Designing an antibody Fv against a CoA-binding protein

The target is a CoA-binding protein from Thalassotalea: MQDIIDTLKQVKTIALLGASDKPQRASHRVMAYLQQQGYRVLPVNPQLAGQTLHNEMVFASLADVVANISEPIDMVDVFRLPKYLAEIVEQCHTLAIGIIWTQLGVVDADAQALAQQYGIDMIVDRCPKIDIPTLQSQGLLSEPVHG

The starting Fv, with its heavy (H:) and light (L:) chains each numbered sequentially: VH: QVQLQQSGAELVKPGASVKLSCKASGYTDEEDEDYWVKQRPGQGLEWIGEIAFEVGKSNFNEKFKSKATLTVDKSSSTAYMQLSSLTSEDSAVYYCTRDEAFEYWGQGTLVTVSA VL: DIQMTQSPASLSVSVGETVTITCRASENIYMELAWYQQKQGKSPQLLVYAADFLQDGVPSRFSGSGSGTQYSLKINSLQSEDFGSYYCQHIFYKRITFGGGTKLEIK

Predicted structure:
């Protein structure tokens, strides 16, 4: 609970894995929502690489984001199948990204154990488009989170 | 554009099994899941379960766990649903869908269970 | 398990009238709700996603609204092609739940 609040306050730049150009996909709407809250959100999808999504260039990989973006990537937001989560943890370890947020249904126990082994903070099976408004209504987060 | 082609109508006897197919053509994502929906005559839609193509892992509505088995053939982009121990309650149209927003639906397969 | 209660079960109306169909969820579904139209003998078709976003190609006389546990589909100036069945659906969980449906018939 408090860890989620502290994370949402301290994170400013997010790489979003599983970005989509389809507005009916949750990743498309969550990206826009996080931008409205004052986060910089860098979309990742190899099939959309080079396109513009919500006024950001889409990158082919997390490594490409780190290579081309001068500010640190504070957190990864995961809209991928659970089977990819261990690989994503390995990538975050290699790229020195210390926080992983997995969206609803993206759960893998081996990946969580690996993240713990590497000292990577993992927020699991949650959506910030649900959590942020709830915490704002309780007076626990600013509106927007980053002004 | 994705199109889903389902297998043809089935007339089967009580106690038998039937295997339905759903083949995708056009662009599909390898992270796709195939979803199955039941509709009995004059009734609403009921979710049966889903299967992820890449790993072959299924999730079911509890009501259907002992009734349905889901499998996939990744090379042909085809999903299968086997219904076992058929009764008259299993007489329905069965739809497959792809995409998490249920944007793409097959044409449906009518299964009729009669003595 | 999220229960979706849809009302009315059927409705008899004339062309040109305005129709509202409602869907109640047993708990907050955070606007992760879709509406489908199904014409006789056809597959369902997506009309509305995320409670109030219109799918491409759907006429503007259709609109969705709601939040929390209460949602509605509104059809303004009903056309003859709008008769059929309408379903709400929670689409956010691994378990997927449809409402019981509303049959819209010509009066």
């Amino acid at each position: 609970m408090q860890d989620i609040i502290d994370t949402l306050k301290q994170v400013k730049t997010i790489a979003l894995l599983g970005a989509s150009d389809k507005p009916q996909r949750a990743s498309h709407r969550v990206m826009a929502y996080l931008q409205q809250q004052g986060y910089r959100v860098l979309p990742v999808n190899p099939q959309l690489a080079g396109q513009t999504l919500h006024n950001e260039m889409v990158f082919a990989s997390l490594a490409d984001v780190v290579a081309n973006i001068s500010e640190p990537i504070d957190m990864v937001d995961v809209f991928r199948l659970p089977k990819y989560l261990a690989e994503i943890v390995e990538q975050c370890h290699t790229l020195a990204i210390g926080i992983i947020w997995t969206q609803l249904g993206v759960v893998d126990a081996d990946a969580q154990a690996l993240a713990q082994q590497y000292g990577i903070d993992m927020i699991v099976d949650r959506c910030p488009k649900i959590d942020i408004p709830t915490l704002q209504s309780q007076g626990l987060l600013s509106e927007p989170v980053h002004g | 554009q994705v199109q889903l082609q389902q297998s043809g109508a089935e007339l089967v006897k009580p106690g038998a099994s039937v295997k339905l197919s759903c083949k995708a053509s056009g662009y599909t994502d390898e992270e796709d899941e195939d979803y199955w929906v039941k509709q009995r005559p004059g009734q609403g839609l009921e979710w049966i379960g889903e299967i992820a193509f890449e790993v072959g892992k299924s999730n079911f509505n509890e009501k259907f766990k002992s009734k349905a088995t889901l499998t996939v053939d990744k090379s042909s982009s085809t999903a299968y649903m086997q219904l076992s121990s058929l009764t008259s309650e299993d007489s329905a149209v069965y739809y497959c869908t792809r995409d998490e927003a249920f944007e793409y639906w097959g044409q449906g397969t009518l299964v009729t269970v009669s003595a | 398990d999220i229960q979706m209660t849809q009302s009315p079960a059927s409705l008899s109306v004339s062309v040109g009238e305005t129709v509202t169909i409602t869907c109640r969820a047993s708990e907050n579904i955070y606007m992760e709700l879709a509406w489908y139209q199904q014409k006789q003998g056809k597959s369902p078709q997506l009309l509305v996603y995320a409670a109030d976003f219109l799918q491409d190609g759907v006429p503007s006389r259709f609109s969705g609204s709601g939040s929390g546990t209460q949602y509605s589909l509104k059809i303004n100036s009903l056309q003859s092609e709008d008769f059929g069945s309408y379903y709400c659906q929670h689409i956010f969980y691994k378990r997927i739940t449809f409402g019981g449906g509303t049959k819209l018939e010509i009066k």

All structures and binding outcomes here are computed by a model, and none has been measured.

What happens with H:D99->G + H:E103->N? The design comes out behind the start in the prediction. H:D99 forms a salt bridge with the target's R25, and H:E103 hydrogen-bonds to its Q24. With both acids gone, the model cannot place the Fv reliably, though either replacement could be responsible.

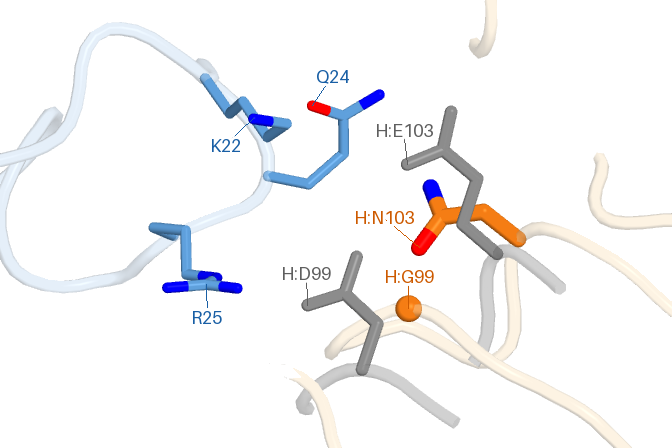
H:D99->G + H:E103->N near target K22, Q24 and R25, with old side chains gray, new ones orange and target residues blue. Only one of the repeated predictions is pictured each time, with dashes for its possible hydrogen bonds; the text counts only contacts that most of the models share.

How does H:Y104->G + L:E32->M fare? It is less likely to bind, by the model. H:Y104 only grazes target K22, whereas L:E32 pairs with target R29. No clear binding arrangement emerges, plausibly because methionine cannot keep that salt bridge, although glycine may also loosen the heavy-chain loop.

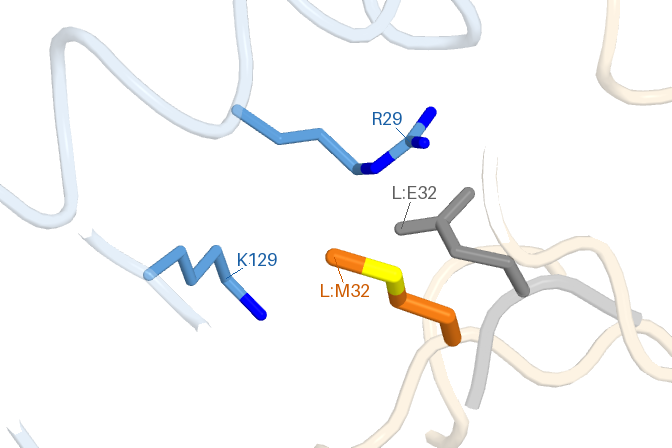
L:E32->M beside target R29 and K129.

What about H:E54->D + L:Y49->D? The prediction puts it behind. H:E54 forms a salt bridge with target K83, and the framework residue L:Y49 rests against target P23 and Q24. Aspartate shortens the first side chain and removes the ring of the second, which may explain why the docking becomes uncertain.

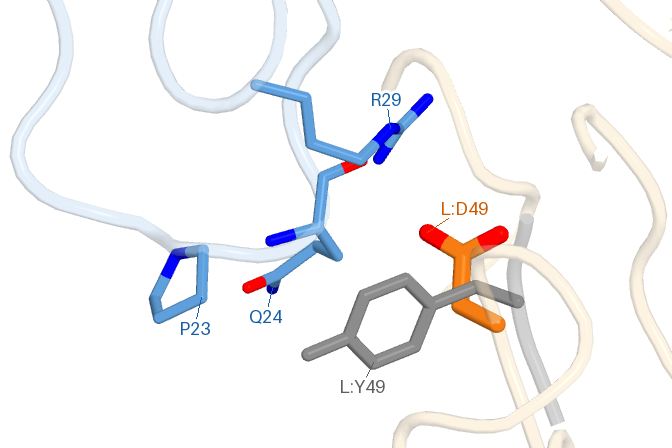
L:Y49->D with target P23, Q24 and R29.

Does H:V55->T change anything? The prediction stays about level. Valine lies against target K83, while the similarly sized threonine makes no lasting contact, suggesting that this packing contributes little. The start remains the parent, the design on which the next step builds.

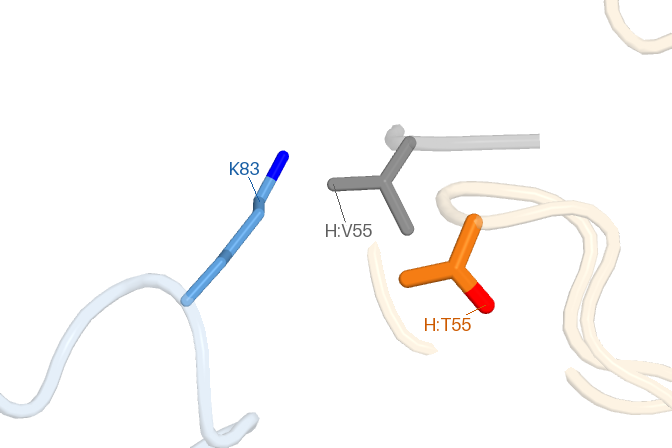
H:V55->T next to target K83.

Where does H:Y27->R + L:E32->Y land? Behind the parent, in the prediction. H:Y27 has no stable contact to lose, but L:E32 again gives up its bridge to target R29, and the model finds no dependable complex. Removing an acid and adding a base probably suits this positively charged surface poorly.

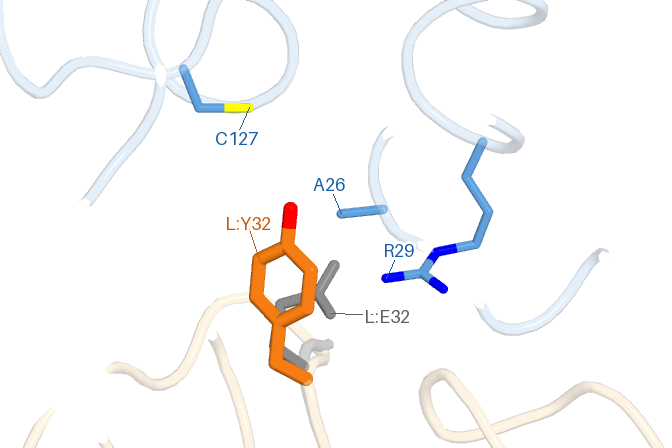
L:E32->Y among target A26, R29 and C127.

What follows from H:E100->H + H:A101->D? By the model, binding becomes less likely. In the parent's CDR-H3, H:E100 lies along target R25 and hydrogen-bonds to the backbone of target A26, while H:A101 touches target Q24. The variant has no trustworthy placement, hinting that an acid cannot simply move one position along this loop.

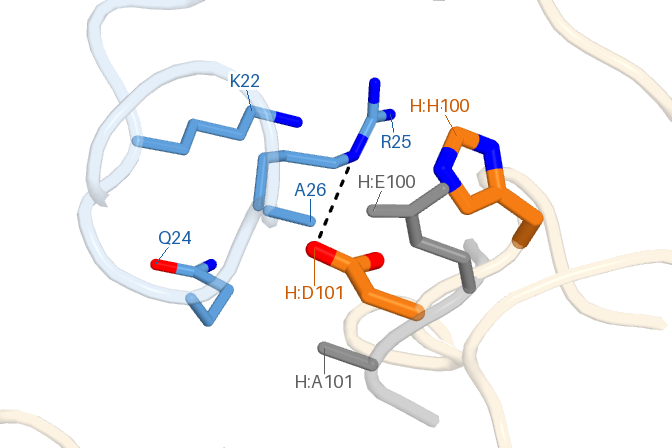
H:E100->H + H:A101->D with target K22, Q24, R25 and A26.

And H:V55->D? This step comes out ahead in the prediction and becomes the parent. Aspartate keeps the packing against target K83, and neighbouring H:E54 gains a backbone hydrogen bond to that lysine. Since neutral threonine made little difference, negative charge may be what helps, although H:D55 shows no salt bridge of its own.

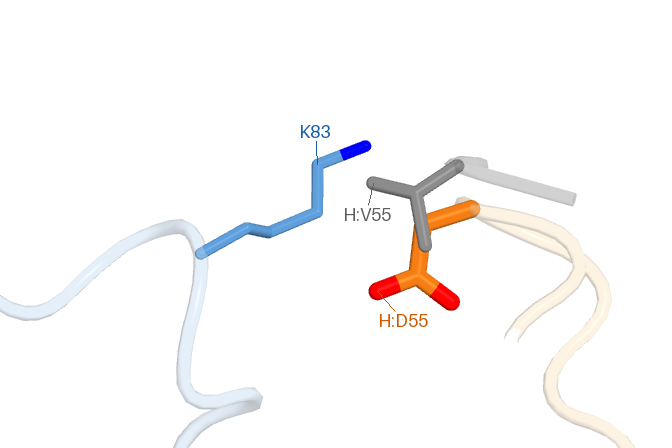
H:V55->D next to target K83.

What does H:E33->F + L:Y30->F do? It makes the Fv far more likely to bind, by the model, and both replacements are kept. H:E33 hardly reaches target L81, whereas phenylalanine packs against it, a natural match for leucine. L:F30 loses tyrosine's hydrogen bond to target T134, keeps the contacts with target K129 and I130, and adds packing on target P133. Elsewhere, H:Y27 gains a hydrogen bond to target R25 and H:E31 gains one to the backbone of target L81, while H:E54 loses its backbone bond. Better nonpolar contact is a likely reason, but neither ring can be credited alone.

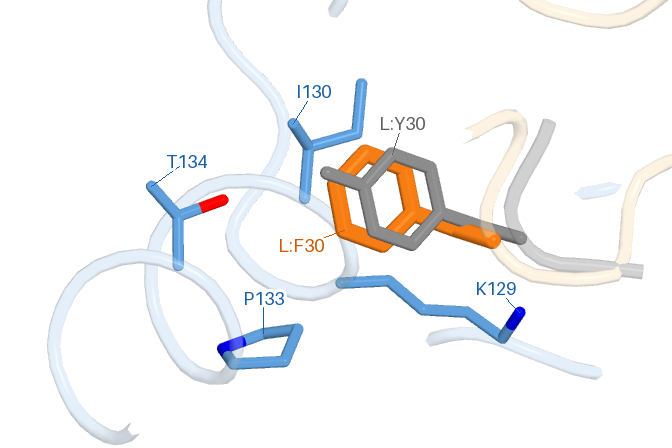
L:Y30->F with target K129, I130, P133 and T134.

How does H:A52->G + L:F92->Y compare? It roughly ties in the prediction, so the parent stays. Glycine gives up a marginal touch on target L81. The CDR-L3 ring shifts from the target's A26, V30 and C127 to its L104 and I130, perhaps an even trade.

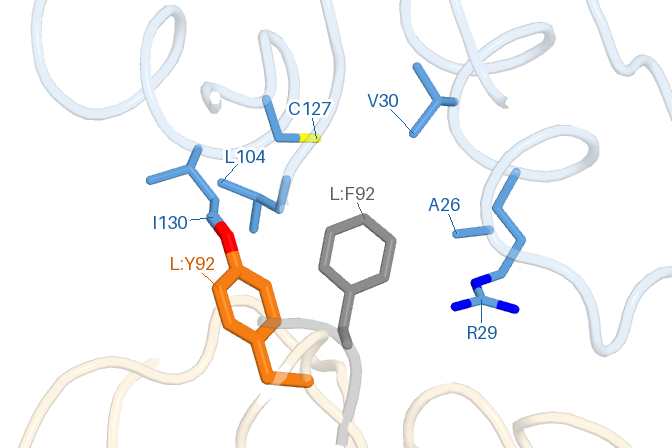
L:F92->Y amid target A26, R29, V30, L104, C127 and I130.

What comes of H:D32->N + L:Y49->K + L:F92->I? The design falls far behind in the prediction. It removes the salt bridge from H:D32 to target R25 along with two packing rings, one on target P23 and Q24 and the other on target A26, V30 and C127. No convincing complex remains, and the three effects cannot be separated.

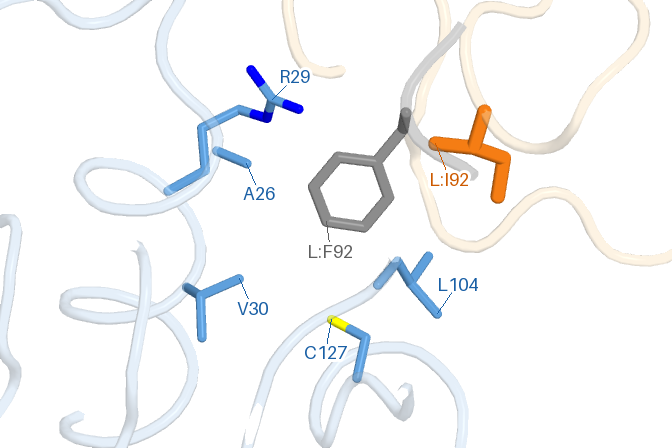
L:F92->I amid target A26, R29, V30, L104 and C127.

What if the step is H:E31->L + H:E54->Q? Binding is much less likely, by the model. The two glutamates form salt bridges with target R80 and K83 respectively, and add packing and hydrogen bonds around target L81 and Y84. Neutral side chains cannot supply the bridges, which may be why the Fv no longer settles into a clear position.

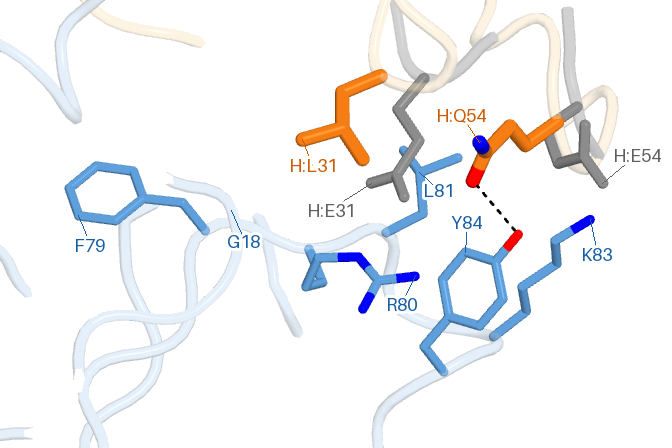
H:E31->L + H:E54->Q with target R80, L81, K83 and Y84.

How about H:E31->K + H:Y104->T? The prediction places it far behind the parent. Lysine puts a positive charge beside target R80, where glutamate had a salt bridge, and H:Y27 and H:D99 each lose a contact with target R25. Since H:Y104 only brushed target K22, charge repulsion seems the likelier cause.

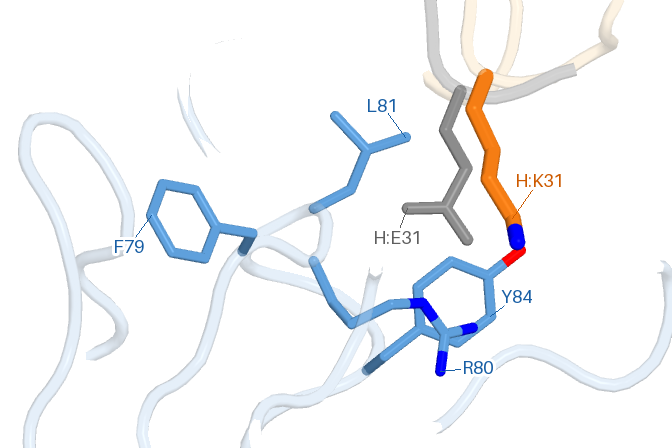
H:E31->K beside target F79, R80, L81 and Y84.

Where does H:D29->Y + L:F53->L lead? It comes out ahead in the prediction and is the new parent. H:D29 trades its salt bridge with target R25 for tyrosine packing on target K22, whose long hydrocarbon stem can support a ring. Neither L:F53 nor L:L53 holds a target contact. The H:E54 bridge to target K83 and two further contacts with target R25 also disappear, so the contacts do not readily explain the gain.

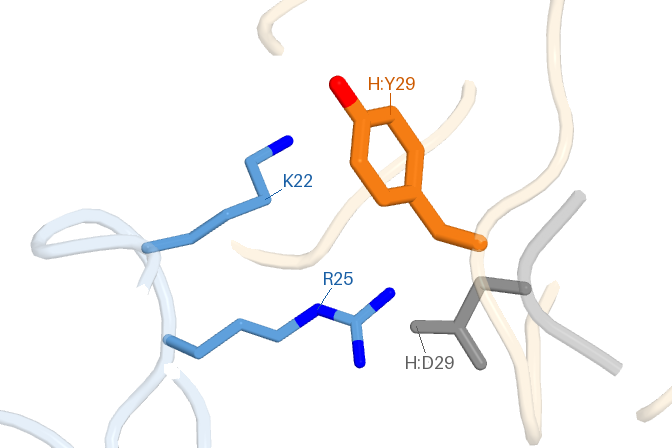
H:D29->Y near target K22 and R25.

What is the effect of H:E30->T + H:F53->I + H:D99->G? The Fv is more likely to bind, by the model, and all three carry forward. H:T30 keeps the backbone hydrogen bond to target R25, and neither H:F53 nor H:I53 engages the target steadily. H:D99 loses its bridges to target K22 and R25, and H:E103 its bridge to target K22. Meanwhile H:E100 now pairs with target R25, and H:E54 regains its bridge to target K83. H:D99->G was also part of the losing first step, so its effect may depend on its neighbours, or H:E103->N may have caused that loss.

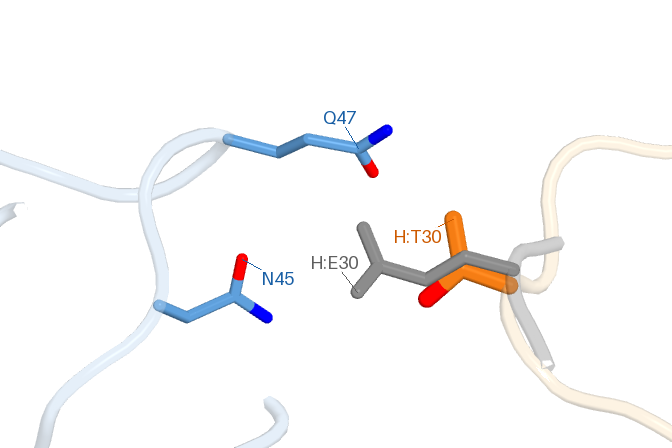
H:E30->T with target N45 and Q47.

How does H:E31->V + H:E100->Q turn out? Far behind, in the prediction. Valine touches target L81 and makes a backbone hydrogen bond to target R25, but the bridge to target R80 is gone, as is the packing of H:F33. Glutamine preserves the contacts of H:E100 except its salt bridge. A new bridge from H:D32 to target R25 apparently cannot compensate.

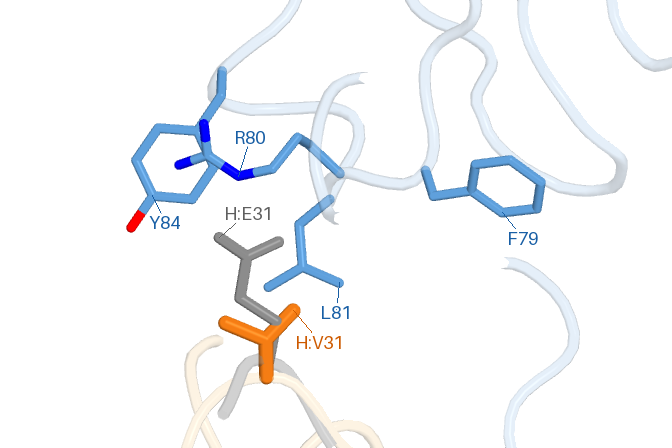
H:E31->V beside target F79, R80, L81 and Y84.

And what of H:A101->V + L:R95->P + L:I96->L? The model finds it about as likely to bind, and the parent is retained. Valine rests on target Q24 as alanine does, and the two CDR-L3 positions have no lasting contact before or after. L:F30 loses its backbone bond to target K129 and L:F92 its packing on target L104, at no evident net cost.

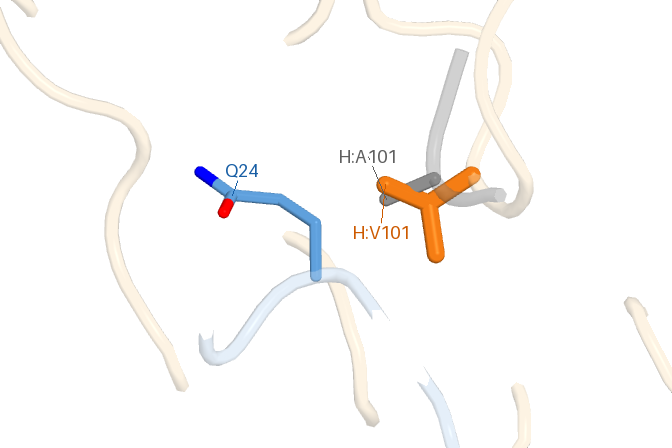
H:A101->V next to target Q24.

The best design overall carries H:D29->Y + H:E30->T + H:E33->F + H:F53->I + H:V55->D + H:D99->G + L:Y30->F + L:F53->L. It comes out far ahead of the start in the prediction, with a confidently modelled interface.

Its sequence is: VH: QVQLQQSGAELVKPGASVKLSCKASGYTYTEDFDYWVKQRPGQGLEWIGEIAIEDGKSNFNEKFKSKATLTVDKSSSTAYMQLSSLTSEDSAVYYCTRGEAFEYWGQGTLVTVSA VL: DIQMTQSPASLSVSVGETVTITCRASENIFMELAWYQQKQGKSPQLLVYAADLLQDGVPSRFSGSGSGTQYSLKINSLQSEDFGSYYCQHIFYKRITFGGGTKLEIK

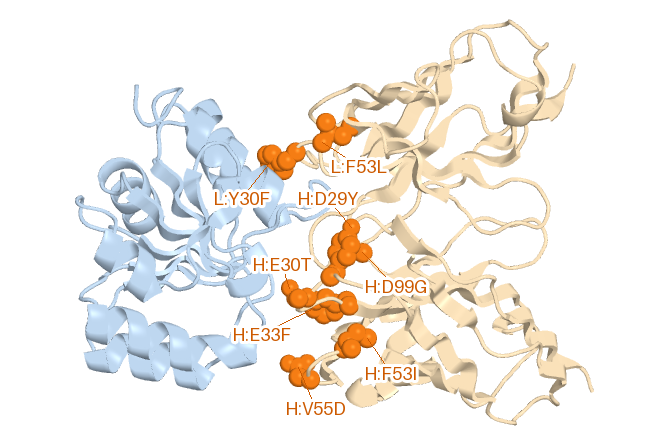
The final complex, with the target pale blue, the binder pale orange and side chains that differ from the start as orange spheres.

Against this target, the predictions favor well-placed acids: H:E31 at target R80, H:E54 and H:D55 near target K83, H:E100 at target R25, and L:E32 at target R29 and K129. Around them they favor aromatic packing, with H:F33 on target L81, H:Y29 on target K22 and R25, L:F30 on target I130 and P133, L:Y49 on target P23 and Q24, and L:F92, or a tyrosine there, on target L104 and I130.

Most of this evidence comes from combined replacements, but it argues against stripping the rings from L:Y49 and L:F92 or neutralizing those glutamates. That applies above all to H:E31, since every step that replaces it falls far behind in the prediction. Acids need not be kept everywhere, as the favored design does without H:D29, H:E30, H:E33 and H:D99.